Scientist: A proline in a loop of the target lies against a tyrosine and a leucine of this 72-residue minibinder. The target is the pyridoxal phosphate homeostasis protein of Buchnera aphidicola subsp. Schizaphis graminum.

Target sequence: MNNININIKIIKKKIQYFLKKNNYPLKKIKIIAVSKNQGIDKIKLAISSGIHEFGENYVQEGIDKIQKLKKYQNIIWHFIGKVQSNKTKIIAENFDWCQTIDREKIAILLNKYREKKSFPMNVLMQINISNEVTKNGICIKNYKKLAKTISLMPNLNFRGIMMMPEVEKKMIKQNDNYKNGNFIFNELKKEYQSIDTLSLGTSFDIENALLFHSNMIRIGRFIFKNQVR

Starting binder: STMEKFVAVLNGEFTDPEEIRALAKLEATAREYADLIYEMYKTGDGPRYRKASRETRAKLNRLRRELKRLAA

Structure prediction before any mutation:
């Protein structure tokens, strides 16, 4: 049994234990394997271990992997990096998901370049939950306008939101960020029938993300790490 | 820029009554499309809704392009 298989089992057990311990409904939590800087052989091992969804941060690296792995059925590719305007065409043509829409221009361009594909692109709006100007995502005060724009783009399927809360020095501030994110998610669910995805949590904060009702977790290094014998 | 003007109109910042009518039509058609996609999801019956969803998606793209032209 390879290290990747073991690591995936550990993550799945941790999630199921948390849900059971806290009396949450045992429901499917999606695990997105963050494959940036990983070789094709490690991705194949993750596939054989039951991972079907991968996240790529860099356009060219991601496209190379998508093409090399095209023969594998049922792989779902997520773009999780910052979307630059001049990369929207290649992202829209090659990825199944974009989790990082943070402005109206990006939504409009992705929609334009997705028109000729058989299926709309699944998208998440990225929220800058810390409200820091140096961080990615739409600021909290503007999320409703961006959500409306996305909802009017027929080649995009507006599935929910993504957040990357920083590790905070004070637990109260960190919990406020997750609480505010869950609030925004629930407000969007009231307005848009397509909203069903809260992409929140990595290996460092899985339990806190689940506490605030995340249903999509992005795990990178922990899945692909080598273990010393 | 043309993109900035389009975004402004999508957010309800009108400069022309024709933009109001065009946006209302776009919003109504987007709601129709969302309802079709919801029914496809709820029933699992993609073939039943395929033609209607495809036609509504095409209409939405035409309406979006027209509104962008009006905003320019």
């Amino acid at each position: 049994m390879n290290n990747i298989n073991i690591n995936i089992k550990i993550i799945k057990k941790k999630i199921q234990y948390f849900l059971k311990k806290n009396n949450y409904p045992l429901k499917k939590i999606k695990i997105i394997a963050v494959s940036k800087n990983q070789g094709i052989d490690k991705i194949k091992l993750a596939i054989s271990s039951g991972i079907h969804e991968f996240g790529e941060n860099y356009v060219q690296e991601g496209i190379d992997k998508i093409q090399k792995l095209k023969k594998y059925q049922n792989i779902i590719w997520h773009f999780i990096g910052k979307v630059q305007s001049n990369k929207t065409k290649i992202i829209a043509e090659n990825f199944d998901w974009c989790q990082t829409i943070d402005r109206e221009k990006i939504a409009i361009l992705l929609n334009k370049y997705r028109e000729k594909k058989s299926f709309p692109m699944n998208v998440l709006m990225q929220i800058n939950i810390s409200n820091e100007v140096t961080k990615n995502g739409i600021c909290i005060k503007n999320y409703k306008k961006l959500a409306k724009t996305i909802s009017l783009m027929p080649n995009l399927n507006f599935r929910g939101i993504m957040m990357m809360p920083e590790v905070e020095k004070k637990m109260i501030k960190q919990n406020d960020n997750y609480k505010n994110g869950n609030f925004i998610f629930n407000e969007l669910k009231k307005e848009y029938q397509s909203i069903d995805t809260l992409s929140l949590g990595t290996s460092f904060d899985i339990e806190n993300a689940l506490l605030f009702h995340s249903n999509m977790i992005r795990i990178g290094r922990f899945i692909f790490k080598n273990q010393v014998r | 820029s043309t993109m900035e003007k389009f975004v402004a109109v999508l957010n309800g910042e009108f400069t022309d009554p024709e933009e109001i009518r065009a946006l209302a039509k776009l919003e109504a058609t987007a709601r129709e499309y969302a309802d079709l996609i919801y029914e496809m999801y709820k029933t699992g019956d993609g073939p039943r809704y395929r033609k209607a969803s495809r036609e509504t998606r095409a209409k939405l793209n035409r309406l979006r392009r027209e509104l962008k032209r009006l905003a320019a």

Colleague: That proline is P154. The binder's first helix lies against target I108, its second against L152 and P154, and its third against P154, N155 and E115. All structures and effects here are computed predictions, and real binding may differ.

Scientist: Would L23->W in the binder be expected to raise or lower binding?

Colleague: Neither, most likely. Leucine in helix 2 only grazes target L152, and the larger tryptophan does no more. The starting design remains the current lead.

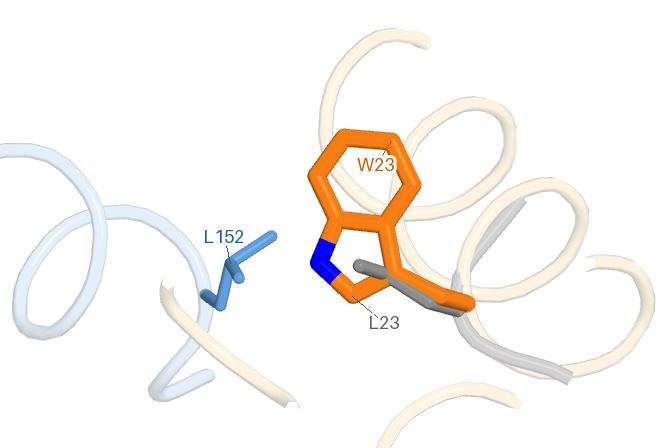
L23->W beside target L152, with the old side chain gray, the new one orange and target residues blue. In every panel, a dashed line is a polar contact in that particular model; the text goes by what most predictions agree on, which may be fewer bonds.

Scientist: True or false: R57->S/R64->H/R65->Y is predicted to cost some binding.

Colleague: True; a large loss is expected. In helix 3, R57 hydrogen-bonds to target N155 and the K117 backbone, R64 rests against target M153, and R65 forms a salt bridge with target E115. Without these arginines the binder cannot be placed reliably, though no single change can be blamed.

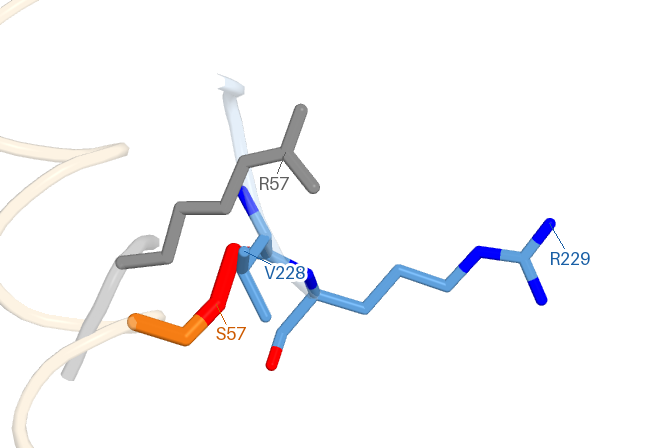
R57->S with target V228 and R229, the old binder overlaid on the new pose.

Scientist: Is M3->Y/L26->M/R57->M likely to be harmful?

Colleague: Yes, it is predicted to be very harmful, with no dependable docking. Binder M3 normally touches target K105, I108 and L109, and L26 touches target L152. Methionine cannot reproduce R57's hydrogen bonds, a plausible cause, although the other changes may contribute.

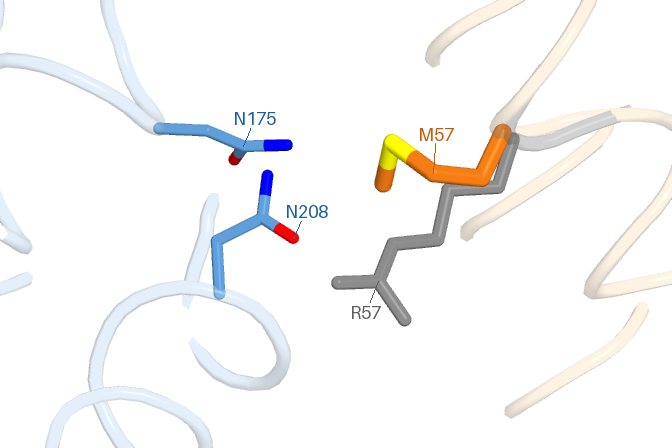
R57->M with target N175 and N208, the old binder overlaid on the new pose.

Scientist: Would N61->G be expected to raise or lower binding?

Colleague: Lower it sharply, most likely. N61 lies against target E115 and hydrogen-bonds to N155. Glycine removes that side chain and may loosen helix 3; either could explain why the mutant's placement becomes uncertain.

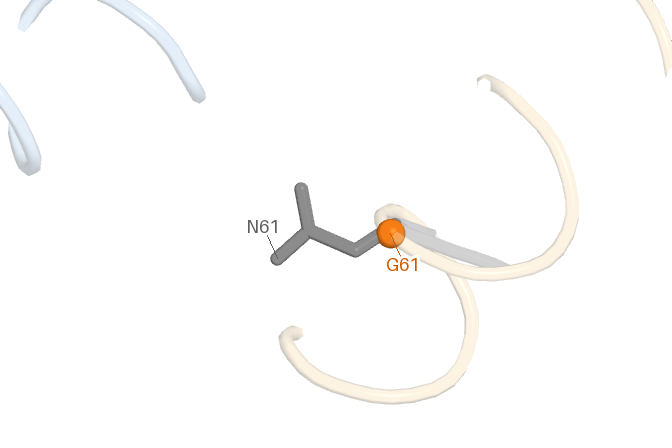
N61->G, the old binder overlaid on the new pose, with no target residue near enough to draw.

Scientist: True or false: M3->I is expected to weaken binding.

Colleague: False; predicted binding is retained. Isoleucine keeps contact with target K105 and L109, though not I108, suggesting some latitude among hydrophobic side chains here. The current lead keeps methionine.

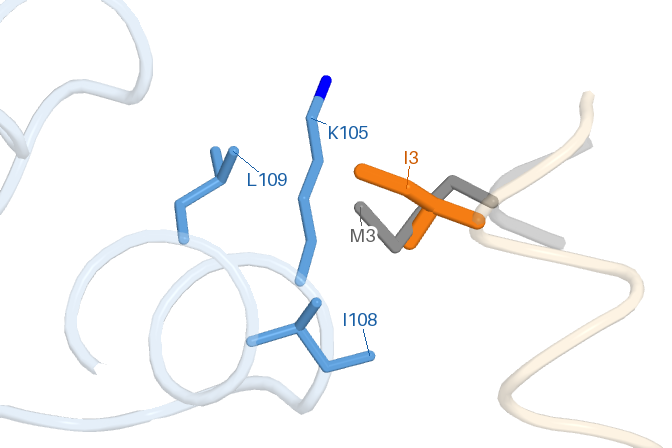
M3->I with target K105, I108 and L109.

Scientist: Is L26->F/Y41->R/L60->A likely to hurt?

Colleague: No, a large benefit is predicted, and this becomes the current lead. Y41 has no stable contact, whereas arginine reaches from helix 2 to pair with target D196 and hydrogen-bond to the S194 backbone, despite the positive R159 nearby. F26 still meets target L152, and A60 still meets target P154. Binder E27 and A30 also settle against L152. The changes arrive together, so none earns individual credit.

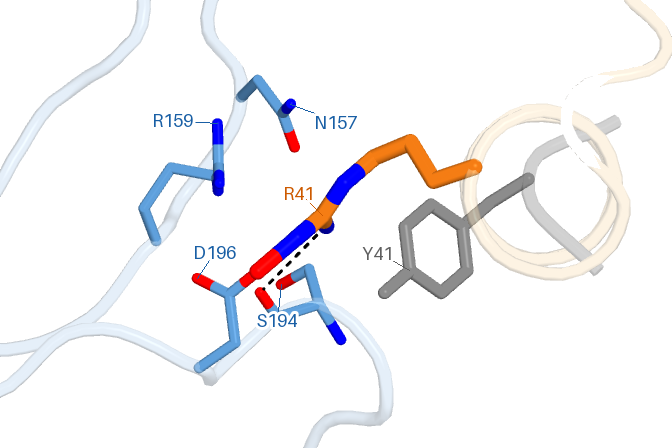
Y41->R with target N157, R159, S194 and D196.

Scientist: Relative to that lead, would Y33->M/D35->L/N61->R be predicted to raise or lower binding?

Colleague: Lower it greatly, most likely. M33 keeps tyrosine's contact with target P154 but loses P120, and L35 gives up a glancing contact with target Q193. R61 gains a salt bridge to target E115 but loses the hydrogen bond to N155, and the binder shifts. Together with the glycine mutant, this suggests asparagine fits particularly well.

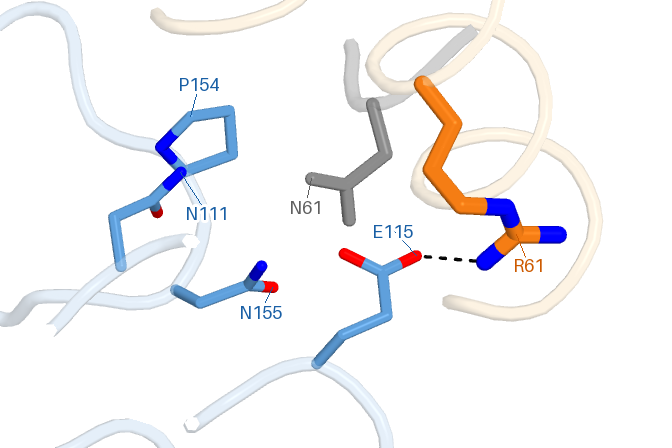
N61->R with target N111, E115, P154 and N155.

Scientist: True or false: R41->Q is predicted to cost some binding.

Colleague: False; binding is expected to hold. Glutamine only brushes target N157, losing the bonds to D196 and S194 but also the possible repulsion from R159. Those effects may cancel, or the salt bridge may matter little. The current lead keeps R41.

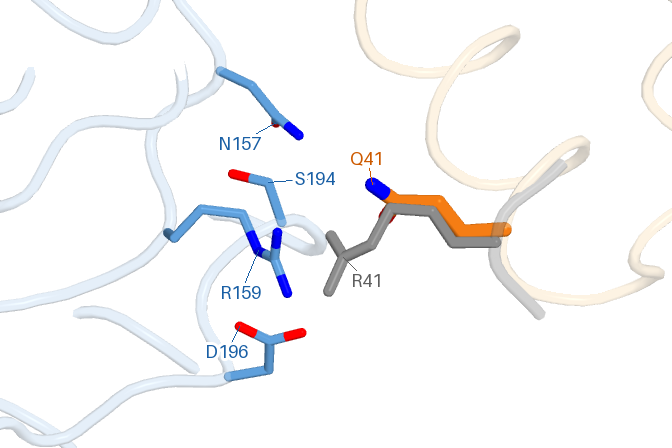
R41->Q with target N157, R159, S194 and D196.

Scientist: Is F26->V likely to be harmful?

Colleague: No, it is predicted to help slightly, and it is carried forward. Valine still touches target L152. Binder R57 gains contact with target P154, while R64 trades a salt bridge to target E115 for contact with M153. Perhaps the smaller side chain lets helix 3 settle differently.

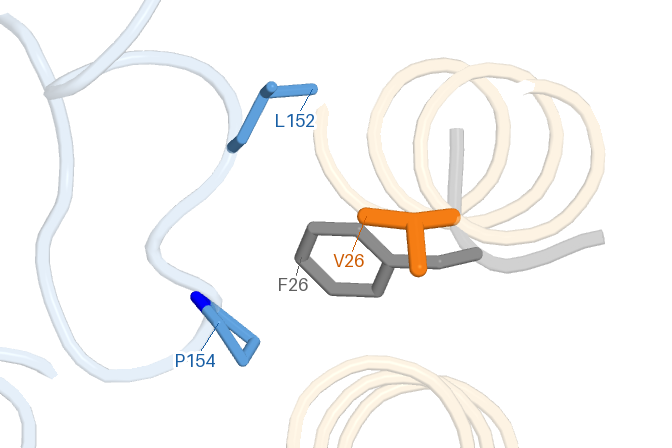
F26->V with target L152 and P154.

Scientist: Would A30->L be expected to raise or lower binding?

Colleague: Lower it severely, most likely, leaving no trustworthy arrangement of the complex. A30 in helix 2 already sits against target L152, so there is probably no room for leucine.

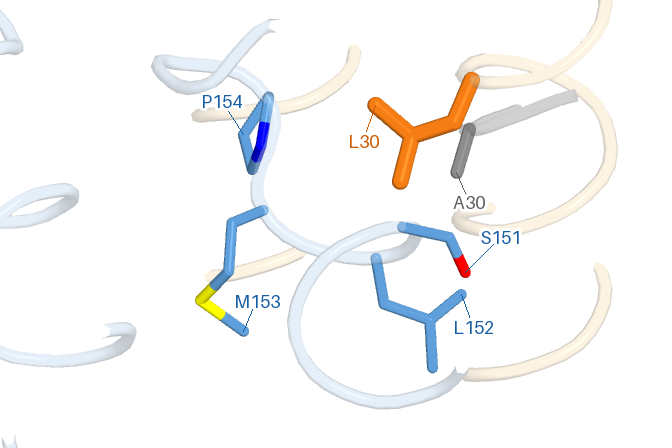
A30->L with target S151, L152, M153 and P154.

Scientist: True or false: M3->L/R57->Y/N61->Y is expected to weaken binding.

Colleague: True; the predicted loss is large and the docking uncertain. In the current lead, M3 covers its original patch, R57 hydrogen-bonds to the target backbone at R114, E115, K117 and S118, and both R57 and N61 bond to target N155. Bulky tyrosines probably cannot rebuild that network, although the leucine's effect isn't separated out.

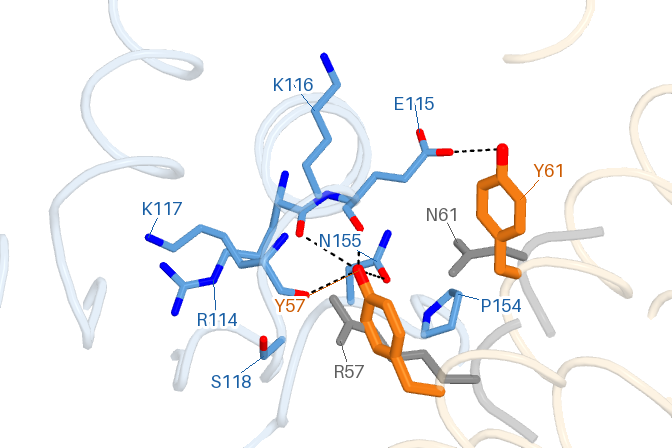
R57->Y/N61->Y with target R114, E115, K116, K117, S118, P154 and N155.

Scientist: Is D35->H likely to hurt?

Colleague: No, a benefit is expected, and it joins the current lead. Both side chains merely skim target Q193. Binder N11 gains a hydrogen bond to target T149 elsewhere, but the local contacts don't explain the gain.

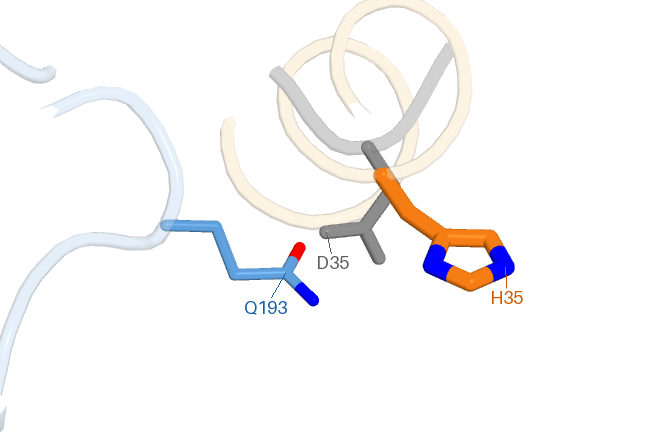
D35->H with target Q193.

Scientist: Would F14->S/R21->E/R64->Q be predicted to raise or lower binding?

Colleague: Raise it, most likely, and all three changes are kept. Q64 retains arginine's contact with target M153 and adds hydrogen bonds to N111 and the L152 backbone. Binder positions 14, in a loop, and 21, in helix 2, make no lasting target contact before or after. Glutamine is the tempting explanation, but indirect effects from the others remain possible.

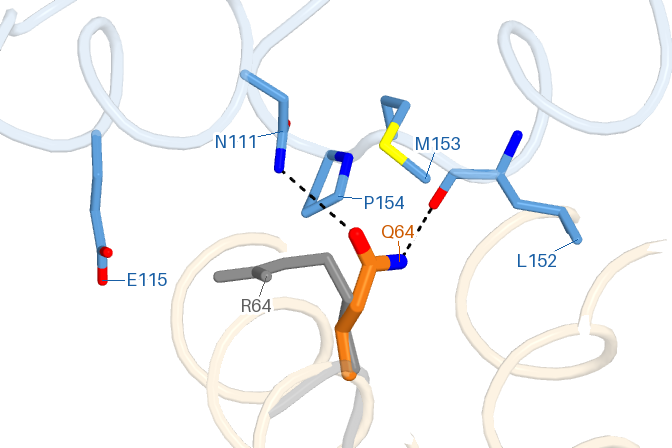
R64->Q with target N111, E115, L152, M153 and P154.

Scientist: True or false: N11->M/A22->S/Y33->L is predicted to cost some binding.

Colleague: True; a heavy loss is expected, with no reliable placement. In the current lead, N11 touches target K145, Y33 touches target P120, and A22 has no consistent partner. Losing the ring against proline or the polar asparagine could matter, but this mutant cannot distinguish them.

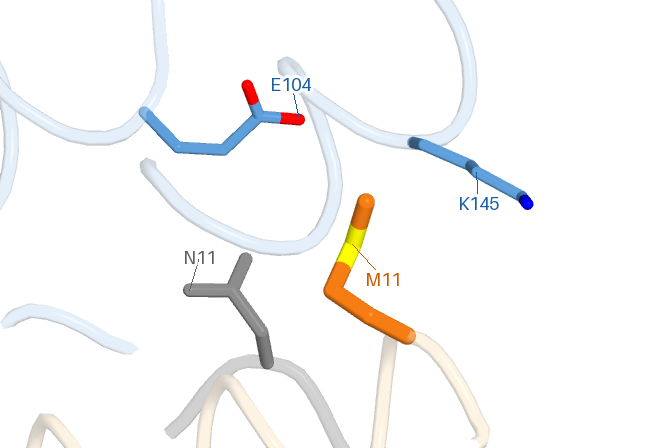
N11->M with target E104 and K145, the old binder overlaid on the new pose.

Scientist: Which design comes out best?

Colleague: The one carrying F14->S/R21->E/L26->V/D35->H/Y41->R/L60->A/R64->Q. It is predicted to bind far better than the start, with a confidently modelled interface.

Its sequence: STMEKFVAVLNGESTDPEEIEALAKVEATAREYAHLIYEMRKTGDGPRYRKASRETRAKANRLQRELKRLAA

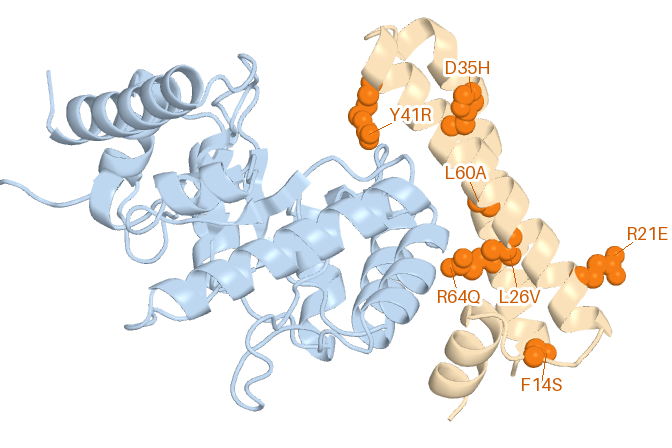
The final complex, target pale blue and binder pale orange, with side chains that differ from the start as orange spheres.

Scientist: So what does this target want from a binder?

Colleague: The predictions favor hydrogen bonding from helix 3: arginine at 57 for the target backbone around K117, asparagine at 61 for target N155, and possibly glutamine at 64 for target N111. Against target L152 and P154, they favor compact nonpolar side chains: alanine at 30, valine slightly over phenylalanine at 26, and perhaps alanine at 60.

Around that center, the favored design keeps hydrophobic M3 and F6 on target I108, Y33 on target P120, and salt bridges from E13, E27 and R65 to target K145, K148 and E115. Binder positions 3, 23 and 41 tolerate some variation. The predictions argue against bulk at 30 and glycine at 61, and every mutant replacing R57, N61 or Y33 fares much worse, though R57 and Y33 are never changed alone.